Side-chain replacements in an antibody Fv against a 14-3-3 protein

The starting design was an antibody Fv that sat against a helical surface of a 14-3-3 domain-containing protein from Pentapetalae. All structures and effects on binding described here were predicted computationally, not measured in a laboratory.

Target sequence: MGDYHRYLAEFRTAQDRKDAAEHTLTAYKAAQDIATSELPPTHPIRLGLALNFSVFYYEILNSPDRACSLAKQAFDEAIAELDTLGEESYKDSTLIMQLLRDNLTLWTSDMQDEGTEEIKEAAATKPAEEEKET

Starting design: VH: QVQLVQSGAEVKKPGASVKVSCKASGYTFTTFAINWMRQAPGQGLEWMGWIKPSNGKTTYADKFQGRVTFTLDTSISTAYMELSRLRSDDTAVYYCARAYYSVEMLKVMDIWGQGTLVTVSS VL: DVVMTQSPLSLPVTLGQPASISCRSSQSVPPESIGSQLHWYLQKPGQSPQLLIYEVSNRYSGVPDRFSGSGSGTDFTLKISRVEAEDVGVYYCMQKRYARRTFGQGTKLEIK

The two are predicted to dock like this:
Amino acid sequence: MGDYHRYLAEFRTAQDRKDAAEHTLTAYKAAQDIATSELPPTHPIRLGLALNFSVFYYEILNSPDRACSLAKQAFDEAIAELDTLGEESYKDSTLIMQLLRDNLTLWTSDMQDEGTEEIKEAAATKPAEEEKET
Amino acid sequence: QVQLVQSGAEVKKPGASVKVSCKASGYTFTTFAINWMRQAPGQGLEWMGWIKPSNGKTTYADKFQGRVTFTLDTSISTAYMELSRLRSDDTAVYYCARAYYSVEMLKVMDIWGQGTLVTVSS
Amino acid sequence: DVVMTQSPLSLPVTLGQPASISCRSSQSVPPESIGSQLHWYLQKPGQSPQLLIYEVSNRYSGVPDRFSGSGSGTDFTLKISRVEAEDVGVYYCMQKRYARRTFGQGTKLEIK
Repeated sequence: MGDYHRYLAEFRTAQDRKDAAEHTLTAYKAAQDIATSELPPTHPIRLGLALNFSVFYYEILNSPDRACSLAKQAFDEAIAELDTLGEESYKDSTLIMQLLRDNLTLWTSDMQDEGTEEIKEAAATKPAEEEKET
Repeated sequence: QVQLVQSGAEVKKPGASVKVSCKASGYTFTTFAINWMRQAPGQGLEWMGWIKPSNGKTTYADKFQGRVTFTLDTSISTAYMELSRLRSDDTAVYYCARAYYSVEMLKVMDIWGQGTLVTVSS
Repeated sequence: DVVMTQSPLSLPVTLGQPASISCRSSQSVPPESIGSQLHWYLQKPGQSPQLLIYEVSNRYSGVPDRFSGSGSGTDFTLKISRVEAEDVGVYYCMQKRYARRTFGQGTKLEIK
């Protein structure tokens, strides 16, 4: 009796998690559009949103490629403009940027540990190609 | 290949100005700040400041504030350093360098120009 | 302004022996901080400076593993485990704190 009811509750819980994830994704995309249009890339709110959204991709949606792409774009846009800010204006920004950098380092290692030796060889080639193409 | 090529040596009299060019090639010029350094004969490196090519914003070292001006011509991927009211102790080799960044390496000067000797003598 | 103080300023070394260069900053340089970094540059005779060690302890591409960097806070060290003839030149530590950069005075390494 209890096992049957627990099974039904767990089934509904799985569907509820999927529905909640879809609503959360929609909310993140809307917030990202607003933050990108209204805030500079170094703004702590924009950076914090990028951090949380990238973690959502990685941890909840199991989309490590999208998580890394979003975090890297946010980091690159911020680091490009960071030195134009005054020292007191960017303490919160640099803290969040460090968290983005830490996640990117960890997530890139995890993706490499999924185990293709061609990924290691491609990474060595890819930086050279990107330098030529920029 | 990525490189920064500077203008040739110059000889100036005290009180004059000098303008050194730094032409970038092999990368997107607007991506990375250009830093300027100098090195007097037998002396160490001295940071003079930087300019961000994407928006023209500058920071000057306090010692040079009011005498140095950084400018750009983004159409030819070139940065300029102009030093005015020259004195004999401004005799130095002047370097440009880009401030490269990536997730792996933050704000390193990975590519330097060849240097420009400026001699200030009467 | 941050002042970077190197010692020694002149470092004669016998080939094959170790070398150690100290760099002290007047203000703390937190490791791994996005806004502040500590790097080492080498200027070989007649050449432009080149990046040697970035962010305290990381060797730049092509730098031999006999070079190592360490330190934190205000005290940083560059070590060469066994000096070779190609290591001759002037070594500079440089700190970046936000938009501003400061070089040490330089340490001239020579083979005696």

Residues were numbered sequentially along each chain. In CDR-H3, heavy-chain Tyr101, Val103 and Leu106 covered a largely nonpolar patch around target Phe75 and Ile79, while light-chain Ile34 reached Phe75 from CDR-L1. Salt bridges joined heavy-chain Lys107 and light-chain Lys96 to target Asp83, light-chain Arg97 to target Glu87, and light-chain Glu55 to target Arg101. Each variant was made from the parent sequence, meaning the best design up to that point.

Light-chain Ile34Leu decreased predicted affinity and was not kept. Isoleucine had rested against target Phe75, Thr94, Met97 and Gln98. Leucine added backbone hydrogen bonds with target Gln98 and Arg101 but lost Phe75, suggesting that reaching the aromatic ring mattered more than the new polar contacts.

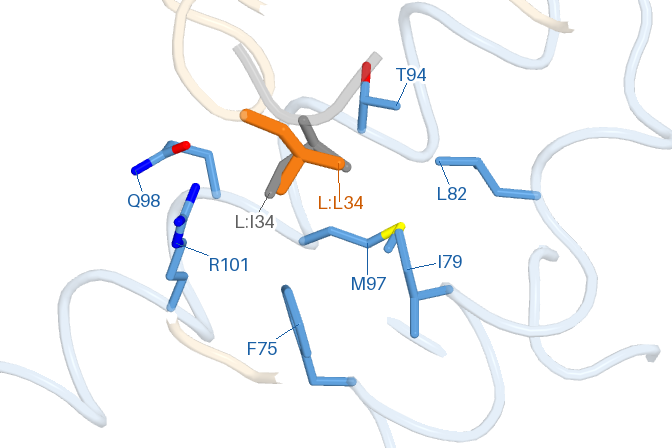
Light-chain Ile34Leu, with the old side chain in gray, the new one in orange, and target residues including Phe75, Met97 and Gln98 in blue. In every panel, a dashed line is a polar contact in that particular model; the text counts only contacts that most of the models share.

With light-chain Tyr98His, predicted affinity was essentially unchanged, and the parent sequence stood. Tyrosine had lain against target Glu87 and Tyr90, whereas the smaller histidine ring met only Tyr90. The packing against Glu87 therefore seemed dispensable.

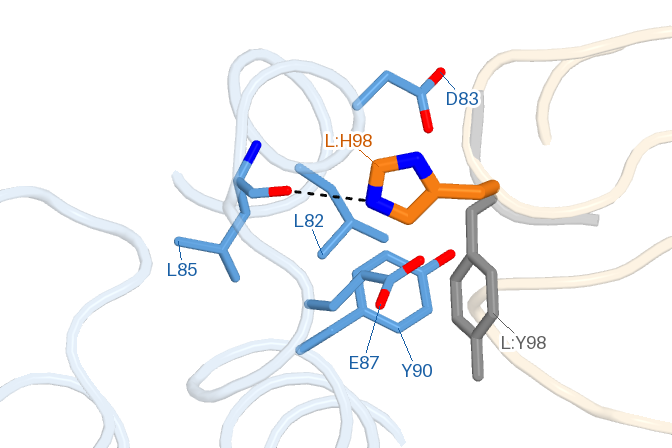
Light-chain Tyr98His with target Asp83, Glu87 and Tyr90.

The heavy-chain Ser102Ile variant scored far below the parent sequence. Serine had only grazed target Phe75, yet the variant could not be placed reliably on the target. So slight a contact did not explain the loss, although a bulky, branched side chain may have disturbed CDR-H3.

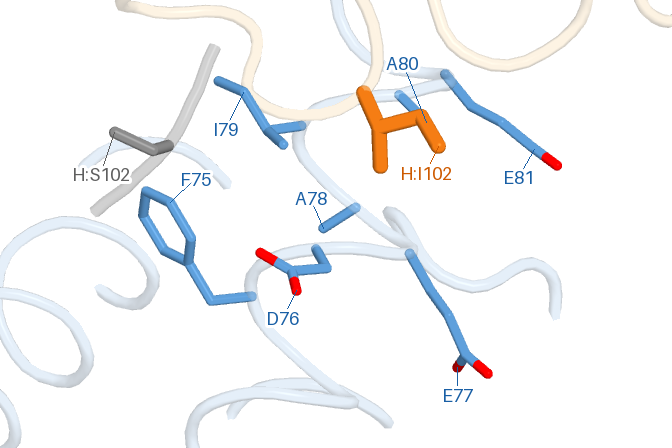
Heavy-chain Ser102Ile, overlaid on the parent pose, with target Phe75, Asp76 and Ile79.

Combining heavy-chain Tyr27Asn with light-chain Gly35Asn and Tyr98Met decreased predicted affinity sharply. Tyr27 had made no lasting target contact, Gly35 had brushed target Tyr90 and Thr94, and Tyr98 had leaned on target Glu87 and Tyr90. No dependable binding geometry emerged, and the loss could not be assigned to any one replacement.

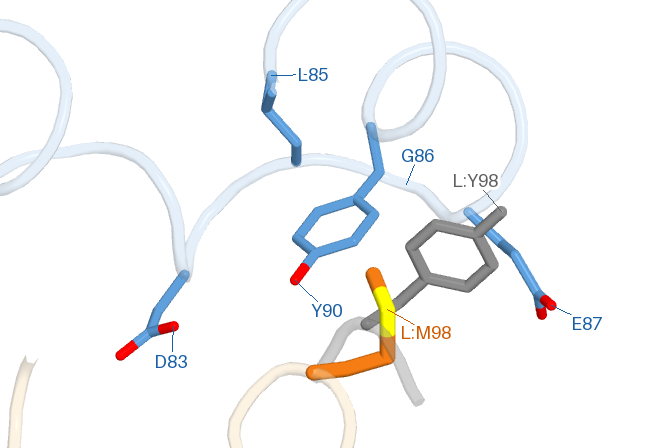
Light-chain Tyr98Met with target Leu85, Glu87 and Tyr90.

Light-chain Arg97Asn caused a large decrease in predicted affinity. Arginine had formed a salt bridge with target Glu87, and with asparagine the position of the Fv became uncertain. A short, neutral amide cannot reproduce that charge pair, which was probably an important anchor.

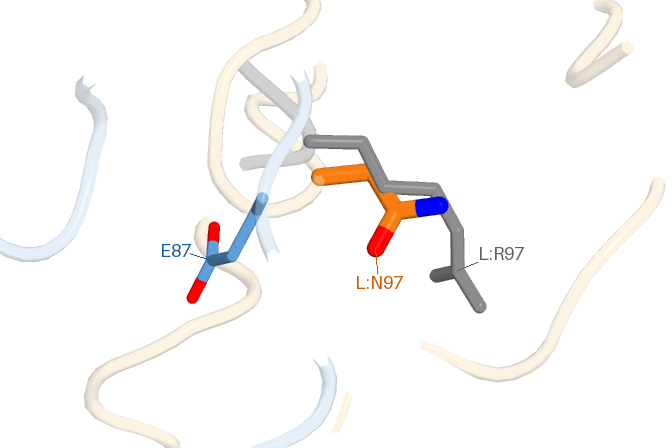
Light-chain Arg97Asn with target Glu87.

A variant carrying light-chain Lys96Ala, Ala99Arg and Arg101Gly scored far below the parent sequence. Lys96 had paired with target Asp83 and Ala99 had rested against it, while light-chain Arg101 had no persistent target contact. The variant gave no trustworthy complex. Loss of the lysine salt bridge was a plausible cause, but it was not tested alone.

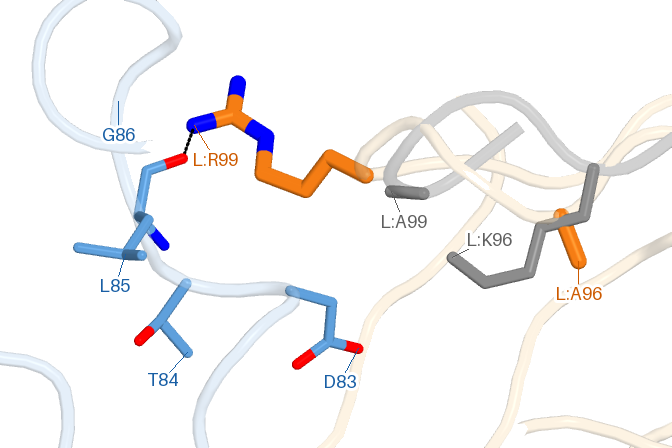
Light-chain Lys96Ala and Ala99Arg with target Asp83, Thr84 and Leu85.

When heavy-chain Lys52Gly and Tyr101Asp were made together with light-chain Glu32Leu, predicted affinity decreased steeply. Lys52 had hydrogen-bonded to the backbone of target Ala80, Tyr101 had covered target Ile79 and Ala80, and Glu32 had just reached target Gln98. The new arrangement could not be defined. An aspartate may have suited that nonpolar surface poorly, though the other replacements could also have contributed.

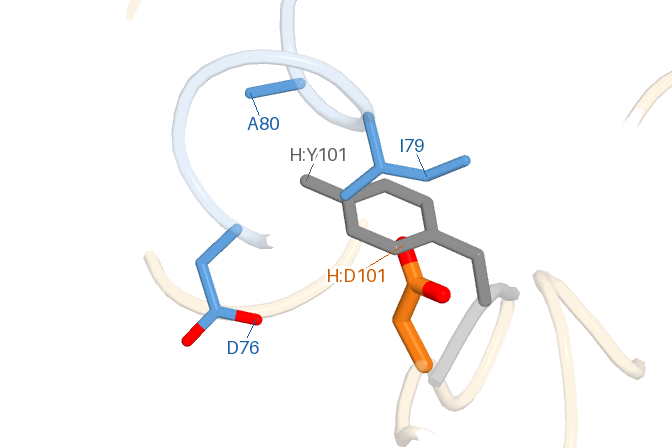
Heavy-chain Tyr101Asp with target Asp76, Ile79 and Ala80.

Heavy-chain Ser102Thr scored far below the parent sequence. Threonine preserved the hydroxyl of a serine that had hardly met target Phe75, but no reliable pose was found. Since threonine and isoleucine both branch at the beta carbon, the loop may have been unable to accommodate branching here.

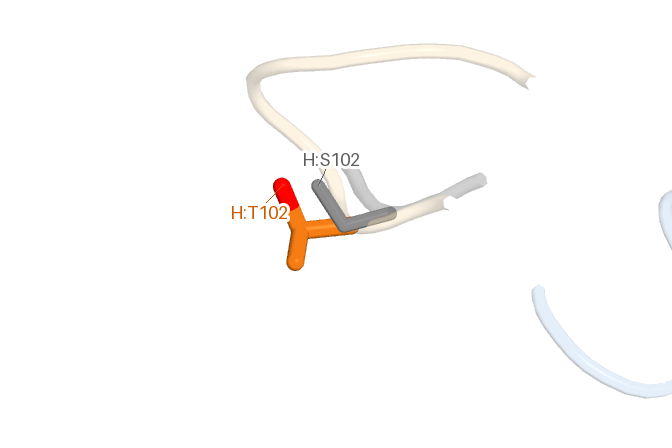
Heavy-chain Ser102Thr, with no target residue near enough to be drawn.

Heavy-chain Tyr27Leu and Tyr101Val, combined with light-chain Gly35Val, greatly decreased predicted affinity and left the placement of the Fv unresolved. Tyr27 had no stable target contact, but Tyr101Val removed the ring lying over target Ile79 and Ala80, and Gly35Val added bulk beside target Tyr90 and Thr94. Their effects could not be separated, and the starting design remained the parent sequence.

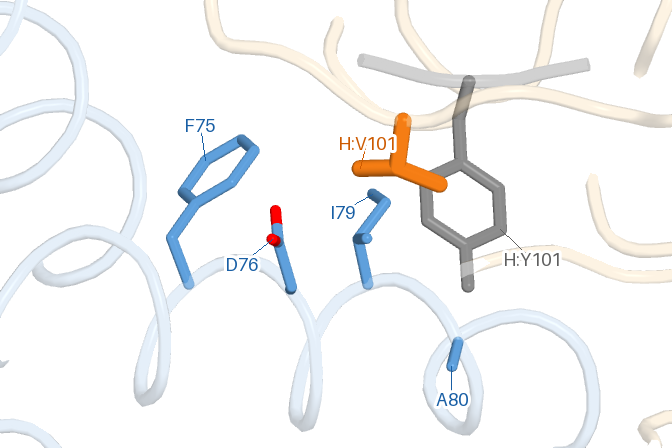
Heavy-chain Tyr101Val with target Phe75, Ile79 and Ala80.

Heavy-chain Lys107Tyr increased predicted affinity and was carried forward. Like lysine, tyrosine lay against target Ile79 and hydrogen-bonded to its backbone. The salt bridge from this position to target Asp83 disappeared, but light-chain Arg101 formed one instead. The ring may have fitted the nonpolar surface better while another residue supplied the charge.

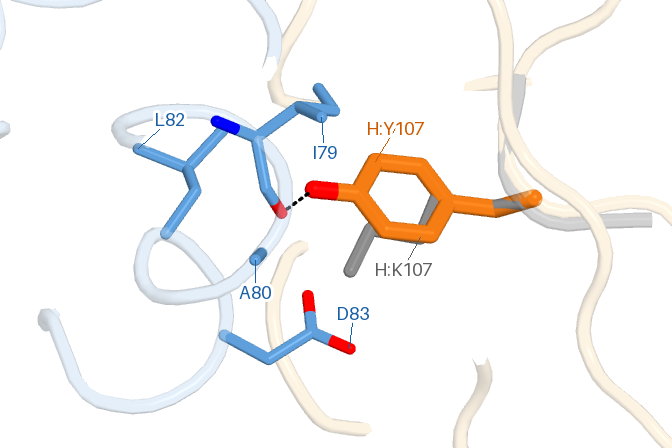
Heavy-chain Lys107Tyr with target Ile79, Leu82 and Asp83.

Light-chain Ala99Arg scored about level with the new parent sequence and was not adopted. Arginine kept alanine's contact with target Asp83 and hydrogen-bonded to its backbone, while light-chain Tyr98 gained a hydrogen bond to the backbone of target Leu85. This tolerance suggested that light-chain Lys96Ala or Arg101Gly lay behind the loss in the earlier combination, although the parent sequence had since changed.

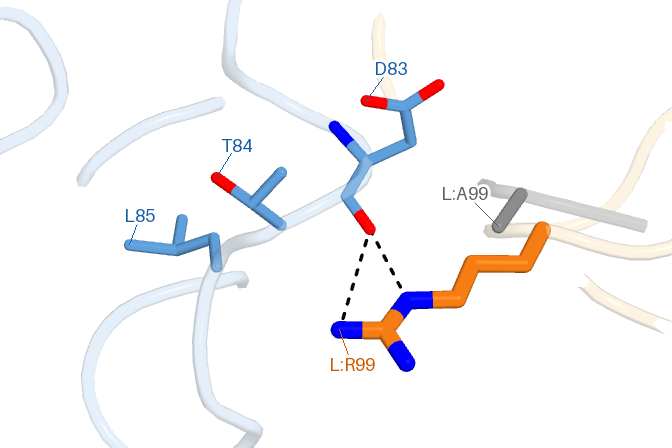
Light-chain Ala99Arg with target Asp83, Thr84 and Leu85.

With heavy-chain Val103Thr, predicted affinity decreased sharply. Threonine retained valine's contacts with target Phe75 and Leu104 and its backbone hydrogen bond with target Arg101. However, the Fv shifted, heavy-chain Tyr107 lost its hydrogen bond to target Ile79, and light-chain Glu32 gained a backbone hydrogen bond with target Gln98. As valine and threonine are similar in shape, the likely cost was a hydroxyl placed against nonpolar side chains.

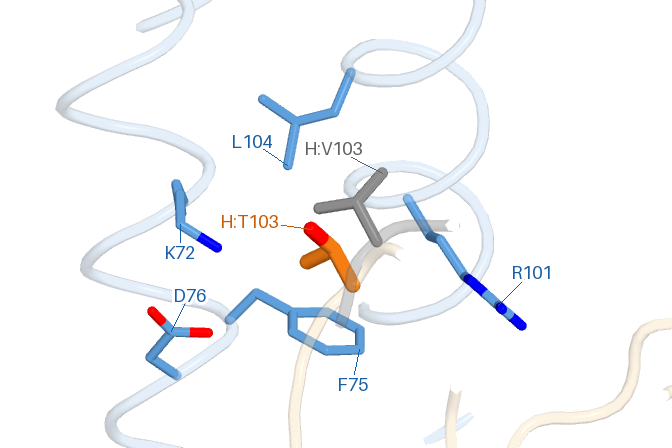
Heavy-chain Val103Thr, with the earlier binder overlaid on the new pose, beside target Phe75, Arg101 and Leu104.

The combination of light-chain Ile34Glu, Lys96Ser and Tyr98Arg scored far below the parent sequence, and no credible complex was obtained. It put a charge where Ile34 had met target Phe75 and Met97, removed the lysine paired with target Asp83, and replaced the ring beside target Glu87. Any of these could have been responsible.

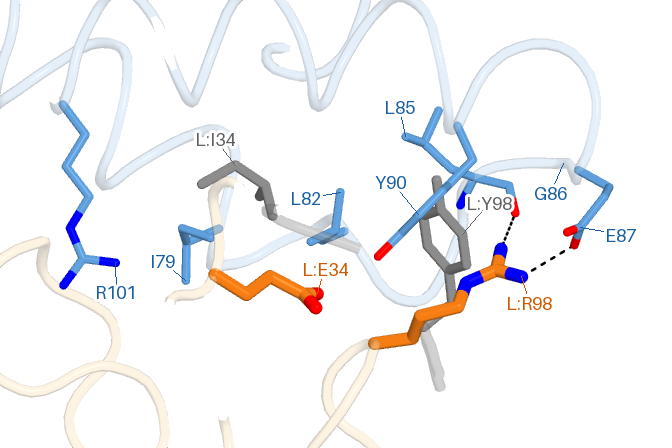
Light-chain Ile34Glu and Tyr98Arg with target Ile79, Glu87, Tyr90 and Arg101.

Heavy-chain Ala33Glu and Lys57Ala, combined with light-chain Glu32Gly, increased predicted affinity, and this variant became the parent sequence. The local contacts did not explain the gain. Unlike alanine, Glu33 approached the similarly charged target Asp83, while Ala57 lost lysine's contact with target Thr84, and Gly32 only skimmed target Gln98, where glutamate had packed. Light-chain Arg101 also lost its salt bridge to Asp83. Elsewhere, heavy-chain Val103 gained packing against target Lys72 and a backbone hydrogen bond with target Asp76, and heavy-chain Glu104 formed a salt bridge with Lys72. This wider engagement of CDR-H3 may have outweighed the losses, but no single replacement could be credited.

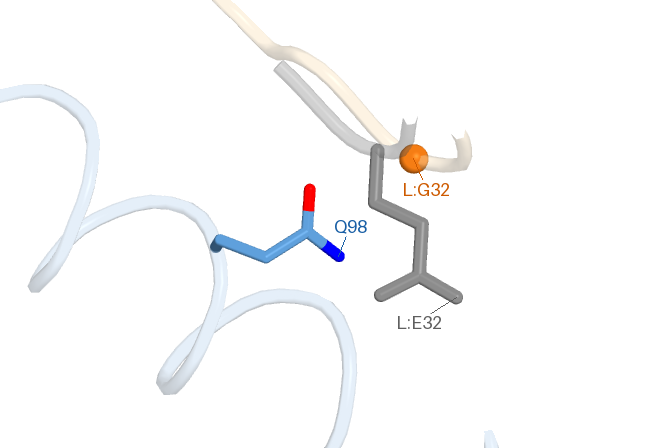
Light-chain Glu32Gly with target Gln98.

Heavy-chain Leu106His, together with light-chain Arg97Phe and Ala99Gly, produced a large decrease in predicted affinity and was not kept. Histidine met target Ile79 in place of leucine's contacts with target Phe75 and Arg101, phenylalanine lost the salt bridge to target Glu87, and glycine scarcely reached target Asp83. The recently gained CDR-H3 contacts with target Lys72 and Asp76 vanished, although light-chain Arg101 paired with Asp83 again. The result agreed with that of Arg97Asn without isolating that position.

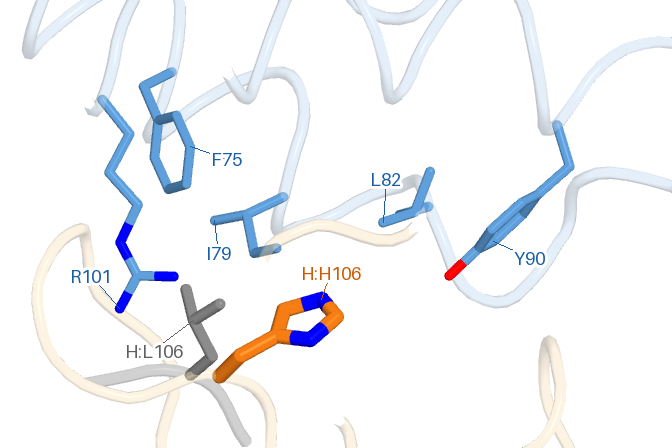
Heavy-chain Leu106His with target Phe75, Ile79 and Arg101.

The best design overall carried heavy-chain Ala33Glu, Lys57Ala and Lys107Tyr and light-chain Glu32Gly. Its predicted affinity was far above that of the starting design, and its interface was modelled with confidence.

Final design: VH: QVQLVQSGAEVKKPGASVKVSCKASGYTFTTFEINWMRQAPGQGLEWMGWIKPSNGATTYADKFQGRVTFTLDTSISTAYMELSRLRSDDTAVYYCARAYYSVEMLYVMDIWGQGTLVTVSS VL: DVVMTQSPLSLPVTLGQPASISCRSSQSVPPGSIGSQLHWYLQKPGQSPQLLIYEVSNRYSGVPDRFSGSGSGTDFTLKISRVEAEDVGVYYCMQKRYARRTFGQGTKLEIK

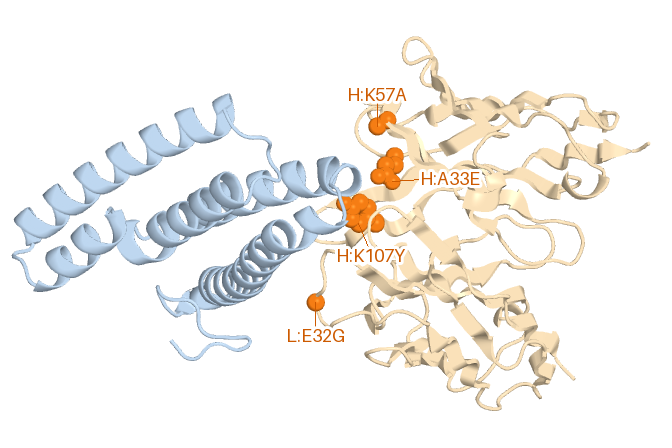
The whole final complex, with the target in pale blue, the binder in pale orange, and side chains that differ from the start as orange spheres.

Against this target, the predictions favored nonpolar coverage of Phe75 and Ile79, flanked by complementary charges. Single replacements supported valine at heavy-chain 103, tyrosine at heavy-chain 107, isoleucine at light-chain 34, arginine at light-chain 97 opposite target Glu87, and a small, unbranched serine at heavy-chain 102. Contacts and combined replacements gave weaker support to an aromatic ring at heavy-chain 101, leucine at heavy-chain 106, and lysine at light-chain 96 opposite target Asp83. Heavy-chain Glu104 and light-chain Glu55 paired with target Lys72 and Arg101, respectively, but were never varied, while light-chain 98 tolerated histidine and light-chain 99 arginine. The predictions disfavored polar side chains against the Phe75 patch, beta branching at heavy-chain 102, and loss of the charge facing Glu87, and extra hydrogen bonds alone did not reliably increase predicted affinity.